# Side-chain changes in a minibinder against a Micromonosporaceae membrane protein

The target was a membrane protein from Micromonosporaceae, or possibly one domain of it, and the binder was a 90-residue minibinder. Every structure and binding outcome here was computed, not measured.

Target sequence: MILLTFAIVQAGLFYFAQSIALGAATQGVSAGRGYQADAAAGQRRASNFLNSVGVGLDDPQVTVIRTATEIRVTVTGHAVSVLPGLTWTVTKTAHGPIERPTTP

Starting design: NDEEFEAEVEEDVEEFDEIEEELDEALAAAMASGGPGAEDIIMIIMAIKKLIKIYKKLAKAPISNSMKKPNLAILKAGIKLFKKELKKLN

Structure prediction before any mutation:
């Protein structure tokens, strides 16, 4: 029973890490999709989100790819583990179109 | 509603503060006893303390309540599950 309880809680922590990674990726898309924004704006926003939360995702890495038509933000890291010696890698990607200038 | 959610979180944090104090006493007792099963008790106590720490940090994080709600619920459920297991080992 105790091992099953640890496994259930670990699955919950994995979901938590996914939620945080996706939230950060979404924040990066929001900041980086602006017409005159750049990939660095997306990276700063995603990194600031991760630093503001401060828990749930260990060793986070943010990768931003911005093209003429879209931005993609990928956040990777490790879920918090209650099982010693095990590492749970999380990867989440958010996408968005580049914002158009406001013209008639 | 946000006020009800925030009030519920504050109640949970107060409850978790009390639990942490109880766990510190239980941890000391388990370490002093040193018998079979003590390692399992210590492991569960450390897991609960870890989850409470994460819960409190997320509760204070400057992000929307819609981002917090499902994750605080998961952490609270995990704390309850581990407490249930700890009670069985008692």
């Amino acid at each position: 029973m105790i091992l099953l309880t640890f496994a259930i809680v670990q699955a919950g922590l994995f979901y938590f890490a996914q939620s945080i990674a996706l939230g950060a990726a979404t924040q990066g898309v929001s900041a980086g999709r602006g017409y005159q924004a750049d990939a660095a704006a997306g990276q700063r926003r995603a990194s600031n989100f991760l630093n503001s939360v401060g828990v749930g995702l260990d060793d986070p890495q943010v990768t931003v790819i911005r093209t003429a038509t879209e931005i993609r933000v990928t956040v990777t890291g490790h879920a918090v583990s209650v099982l010693p010696g095990l590492t749970w890698t999380v990867t989440k990607t958010a996408h968005g179109p580049i914002e158009r200038p406001t013209t008639p | 509603n946000d006020e009800e959610f925030e009030a519920e979180v504050e109640e949970d944090v107060e409850e978790f503060d009390e639990i942490e104090e109880e766990l510190d006493e239980a941890l000391a007792a388990a370490m002093a006893s040193g018998g079979p099963g003590a390692e399992d008790i210590i492991m569960i106590i450390m897991a609960i303390k870890k989850l409470i720490k994460i819960y409190k940090k997320l509760a204070k994080a400057p992000i929307s309540n819609s981002m917090k709600k499902p994750n605080l619920a998961i952490l609270k459920a995990g704390i309850k599950l581990f407490k249930k297991e700890l009670k069985k080992l008692n």

Binder helix 2 laid D40, M43, I44, A47 and L51 along target I2, F6, V9 and L13, while its K50, I54, K57 and L58 met target F16, V55, V80 and S81. Binder P62, I63 and M67 covered target F49, S52 and V53. Binder helix 3 ran back along the target's first helix through N71, I74, F82 and E85.

Each mutant was built on the template, the best design at that point. Below, residues belong to the binder unless marked as the target's.

## 1. K57M and E85H

K57 lay against target V55, while E85 touched target M1 and hydrogen-bonded to target T5. The predicted binding call was a loss, and the template stayed. The mutant could not be placed reliably. Losing the glutamate's hydrogen bond may have mattered, but either change could have been responsible.

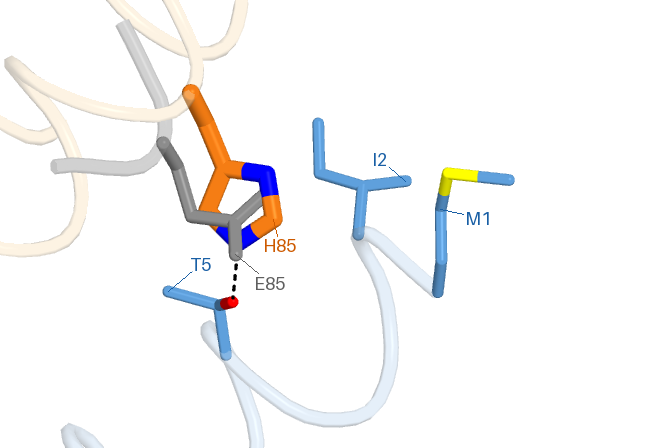
E85H beside target M1, I2 and T5, with the old side chain gray, the new one orange and target residues blue. These views use one predicted model apiece and draw its polar contacts as dashes; the text follows the consensus of the predictions, so the two can differ.

## 2. K50I and K57I

K50 touched target V80 and hydrogen-bonded to the backbone of target S81, and K57 rested on target V55. Interaction was predicted to be strongly disfavoured, so neither change was kept. No dependable binding arrangement emerged. Isoleucine's side chain cannot donate a hydrogen bond, a plausible cost at position 50, although the changes were not separated.

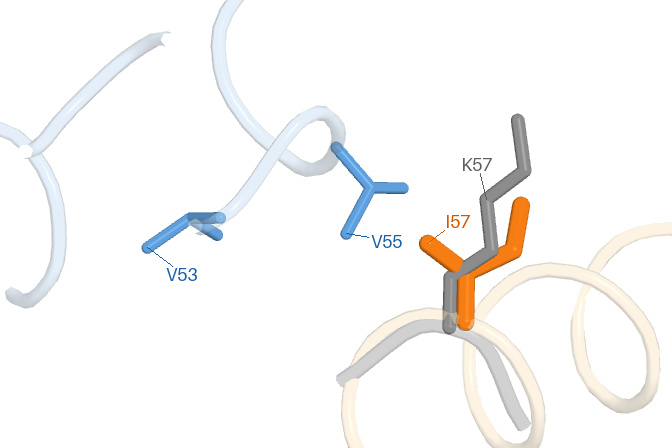
K57I with target V53 and V55.

## 3. I44R

I44 sat against target I2 and F6. The mutant was predicted to bind far less strongly than the template and was dropped. Its position on the target was uncertain. A long, charged arginine probably suited this hydrophobic patch poorly.

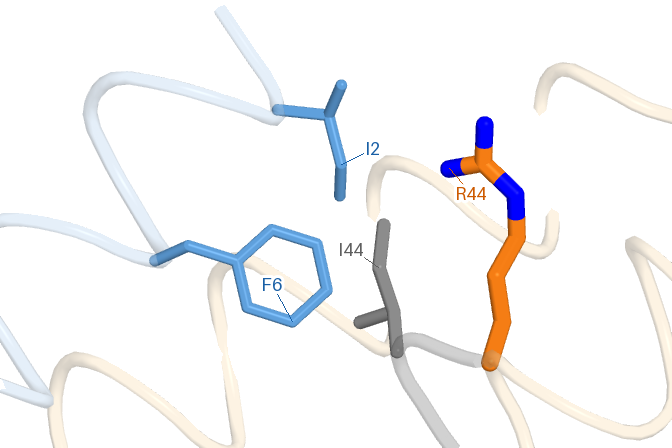
I44R with target I2 and F6.

## 4. I44V and G78W

I44 contacted target I2 and F6, and G78 just grazed target V9. According to the prediction, this mutant bound about as well as the template, which stayed. V44 held both partners, and W78 reached target V9, G12 and L13. M43 gained target P84, but D40, K50 and L58 lost contacts, so gains and losses may have cancelled.

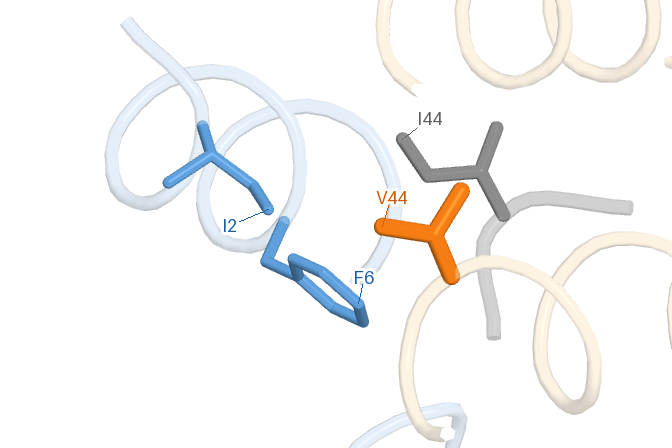
I44V with target I2 and F6.

## 5. A61I and N71D

A61 lay at the edge of target S52 and V53, while N71 touched target F16 and hydrogen-bonded to target S19. In the prediction, the mutant underperformed the template by a wide margin and was set aside. No reliable complex was obtained. Aspartate adds charge and removes a hydrogen-bond donor, and isoleucine might have crowded the loop, so either could have hurt.

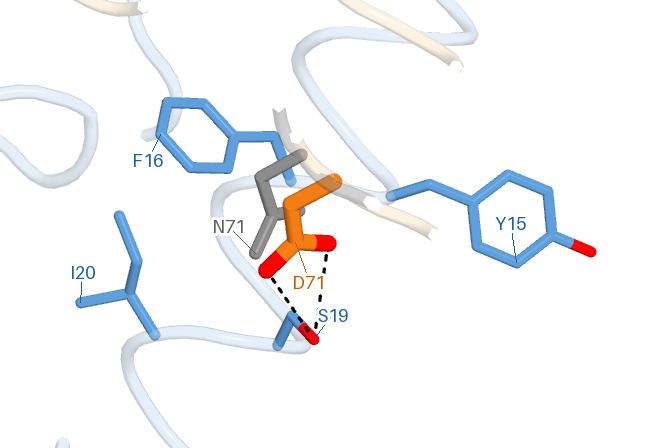
N71D with target Y15, F16, S19 and I20.

## 6. D40V and L75W

D40 touched target I2, and L75 brushed target L13 and F16. The mutant showed essentially unchanged predicted binding and was not adopted. W75 settled against both target residues, while V40 hardly reached target I2. M43 and L81 gained contacts as I54, I74 and E85 lost some, suggesting that the packing had merely been redistributed.

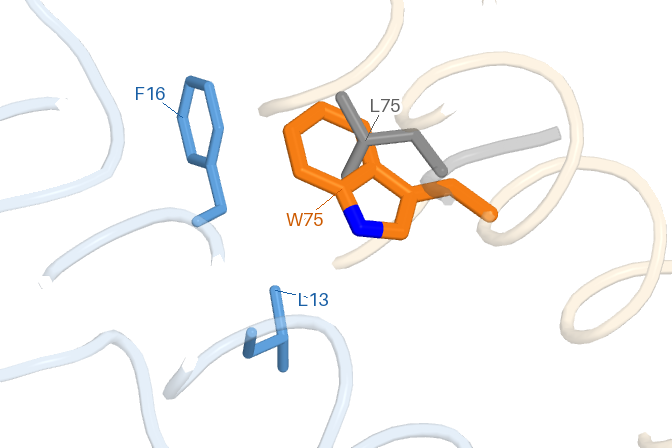
L75W with target L13 and F16.

## 7. L81F

L81, in helix 3, made only glancing contact with target T5 and I8. The computed binding call was a loss, so leucine stayed. The phenylalanine engaged both target residues more fully, which left the loss unexplained by the contacts.

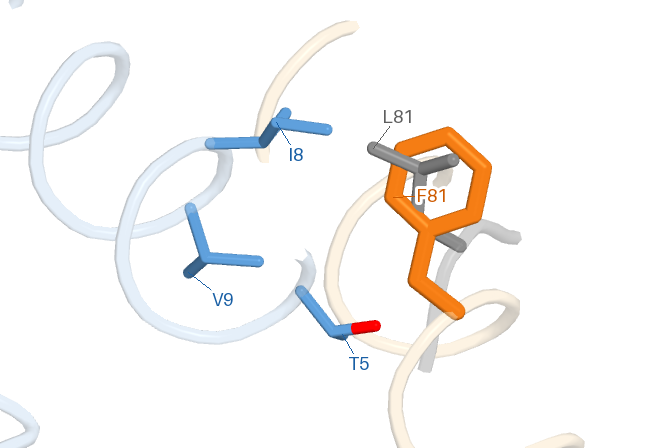
L81F with target T5, I8 and V9.

## 8. D40F and F82M

D40 met target I2, and F82 covered target T5, F6 and V9. With these changes, interaction was predicted to be disfavoured, and the template held. F40 still touched target I2 and M43 gained target P84, but M82 missed target V9. Flexible methionine may have filled the site less well than a ring, though D40F could have contributed.

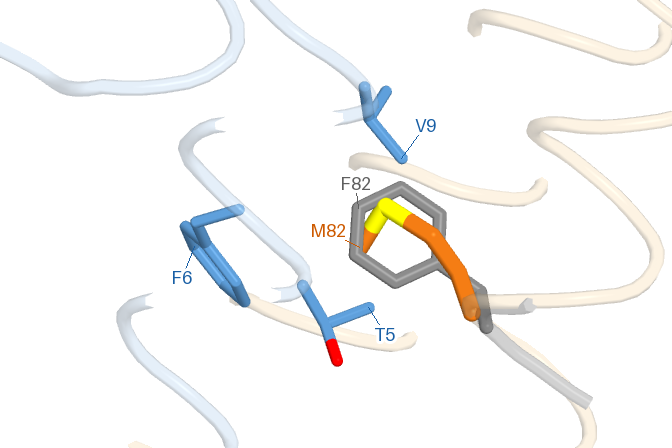
F82M with target T5, F6 and V9.

## 9. E85Y

E85 lay against target M1 and T5, hydrogen-bonding to the latter. Predicted binding was far weaker than the template's, and the change was discarded. The mutant found no trustworthy placement. The bulky ring probably could not reproduce the carboxylate's bond to the threonine.

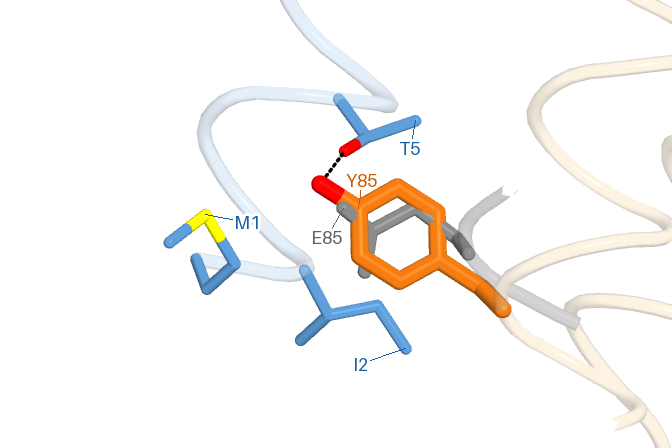
E85Y with target M1, I2 and T5.

## 10. I54Q and G78S

I54 sat among target F16, V55 and V80, and G78 scarcely reached target V9. According to the prediction, the mutant bound better, and it became the template. Q54 kept both valine contacts and added a hydrogen bond to the backbone of target G56, while S78 rested on target V9. Glutamine may have anchored the target loop, and serine may have filled a small gap or steadied helix 3. Neither change was tested alone.

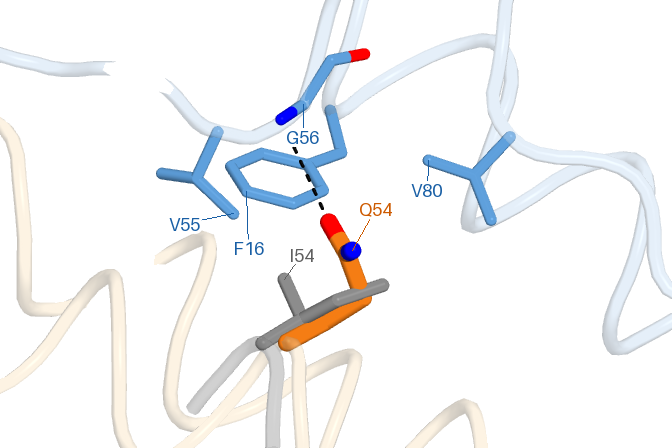
I54Q with target F16, V55, G56 and V80.

## 11. I74N

I74, in helix 3, lay over target G12 and Y15. The mutant outperformed the template in predicted binding and replaced it. N74 only skimmed target Y15, which N71 now contacted, and L75 lost its contact with target F16. Removing the branched side chain may have let helix 3 sit more favourably around N71.

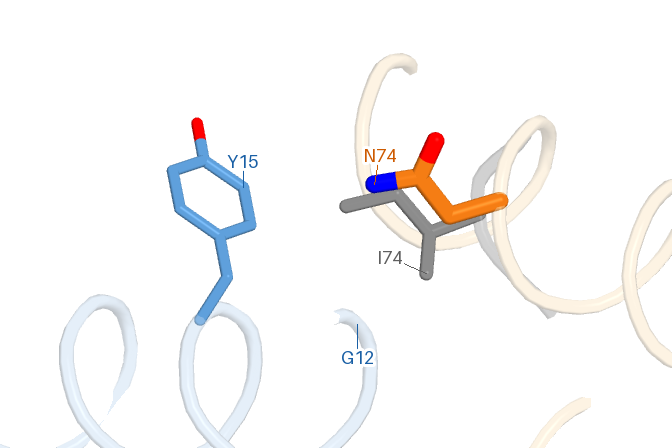
I74N with target G12 and Y15.

## 12. M67F

In this template, M67 only grazed target G23. The mutant showed poorer predicted binding and was not kept. F67 contacted target S19, I20 and F49, and I63 shifted from target F49 to V53. N71 lost both its contact with target Y15 and its hydrogen bond to target S19, so the ring seemed to displace more useful interactions than it made.

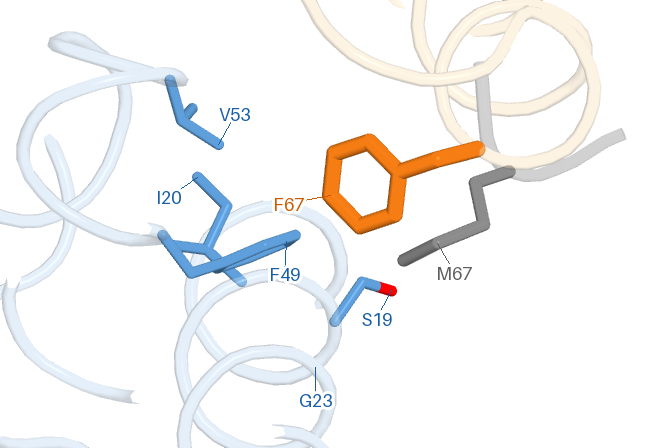
M67F with target S19, I20, G23, F49 and V53.

## 13. I44T and A61S

I44 rested on target F6, and A61 on target V53. The predicted call was a large loss, leaving the template in place. Both new residues made only marginal contact, although I63 gained target V53. Each change put a hydroxyl at a nonpolar contact, a likely penalty that could not be apportioned between them.

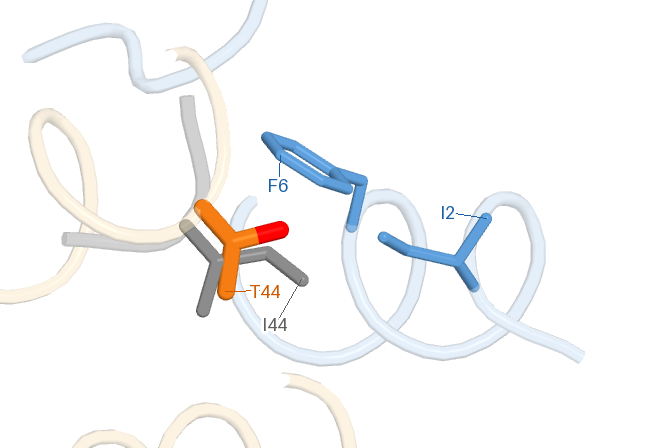
I44T with target I2 and F6.

## 14. A61S and N74I

A61 touched target V53, and N74 lay just within reach of target Y15. Interaction was computed to be disfavoured, and both changes were dropped. S61 made little contact. I74 regained target G12 and Y15, L75 regained target F16, and N71 lost target Y15. This reversal of mutant 11 fitted a preference for asparagine, though A61S may have shared the blame.

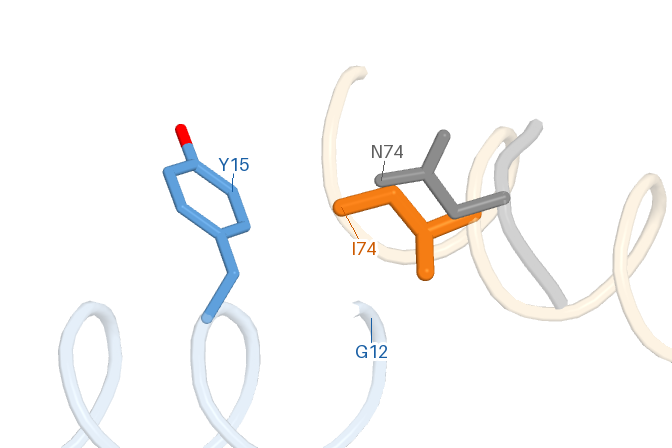
N74I with target G12 and Y15.

## 15. L51V and Q54M

L51 contacted target V9 and L13. In this template, Q54 touched target F16, V55 and V80 and bonded to the backbone of target G56. The mutant was predicted to bind less strongly and was rejected. V51 had no consistent contact, while M54 added target L13 but lacked the hydrogen bond. Shorter reach at 51, the missing amide at 54, or both may have outweighed a new bond from N74 to the backbone of target G12.

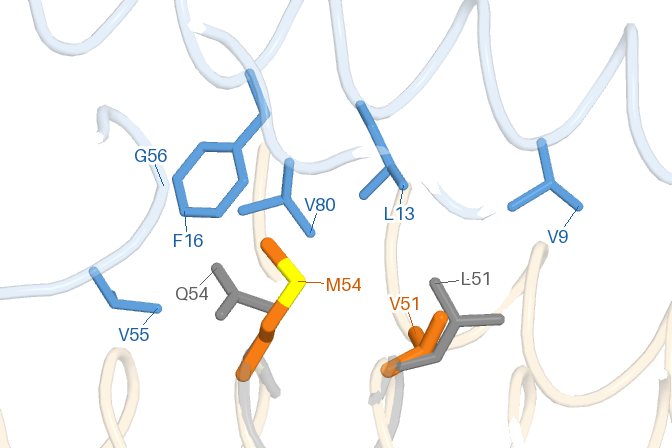
Q54M and L51V with target V9, L13, F16, V55, G56 and V80.

## 16. I63L

I63, in the loop between helices 2 and 3, leaned on target F49. The prediction put the mutant about level with the template, which was retained. L63 touched target F49 and V53, while A61 lost target V53. One loop residue apparently took over a contact from another.

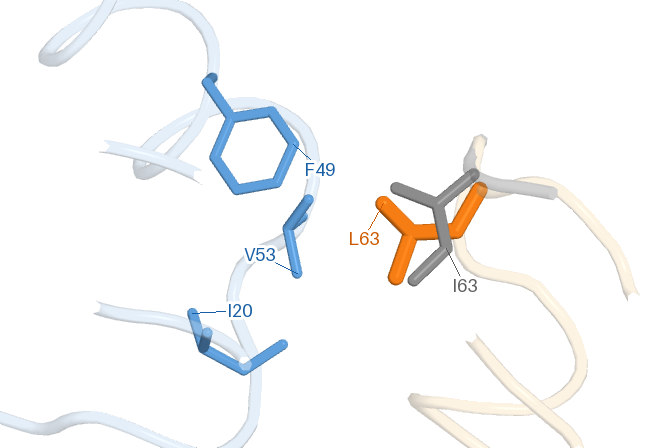
I63L with target I20, F49 and V53.

## 17. F82I

F82 spanned target T5, F6 and V9. The mutant underperformed the template in modelled binding, so phenylalanine stayed. I82 reached only target V9. As with methionine earlier, coverage shrank, suggesting that the broad ring was better at bridging these turns of the target helix.

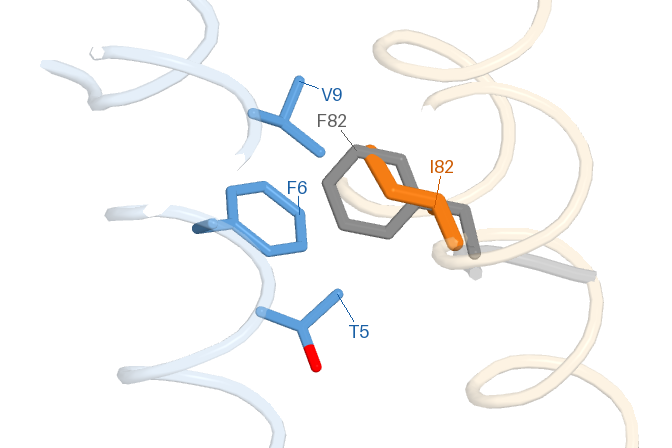
F82I with target T5, F6 and V9.

## 18. L58I

L58 lay against target F16 and V55. The mutant showed much poorer predicted binding and was discarded. I58 kept both partners, but Q54 lost target V55 and its bond to target G56, and A61 lost target V53. Branching nearer the backbone may have disturbed these neighbours, at a cost that new contacts from L51 and I63 did not repay.

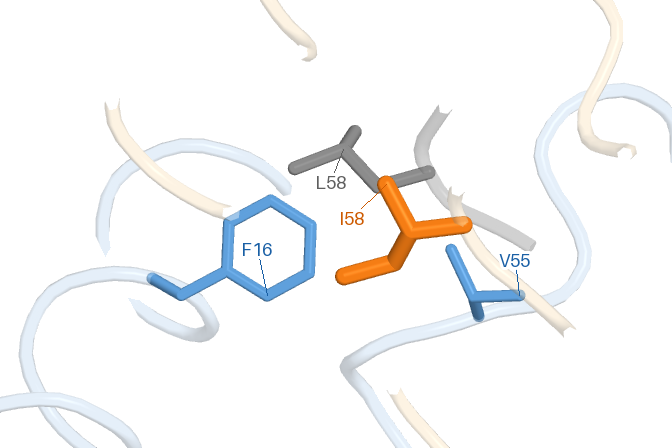
L58I with target F16 and V55.

## The final design and the target's preferences

The best design was mutant 11, carrying I54Q, I74N and G78S. Its predicted binding was far better than the starting design's, and its interface was modelled with confidence.

Final design: NDEEFEAEVEEDVEEFDEIEEELDEALAAAMASGGPGAEDIIMIIMAIKKLIKQYKKLAKAPISNSMKKPNLANLKASIKLFKKELKKLN

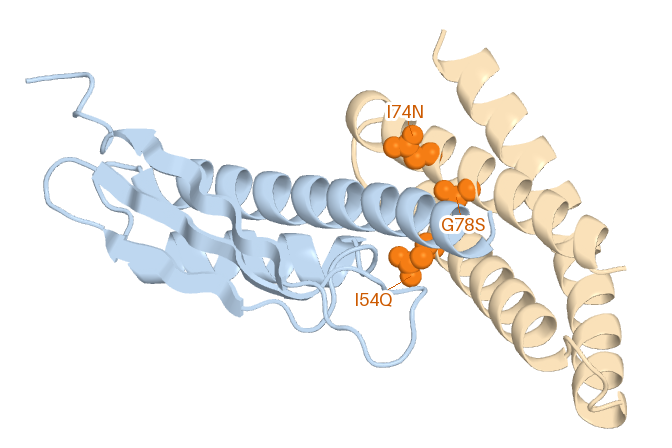
The final complex, with the target pale blue, the binder pale orange and the changed side chains Q54, N74 and S78 as orange spheres.

The predictions favoured a nonpolar face along the target's first helix: a hydrophobic residue at 44 against target F6, leucine at 51 against target V9 and L13, leucine at 58 against target F16, and an aromatic ring at 82 across target T5, F6 and V9. In the loop, the best design kept alanine at 61, and either isoleucine or leucine served at 63.

Around that face, they favoured side chains able to hydrogen-bond: K50 and Q54 to the backbone of target S81 and G56, N71 to target S19, and E85 to target T5. The evidence for positions 50, 51, 54, 61 and 71, and for serine at 78, came only from paired changes. At 74, a single change showed a preference for asparagine over isoleucine.

The predictions argued against charge or polarity at 44, isoleucine at 58, rings at 67, 81 and 85, and removal of the ring at 82. Extra bulk often added contacts without improving predicted binding, so the favoured approach was to keep the hydrophobic fit while leaving the surrounding hydrogen bonds undisturbed.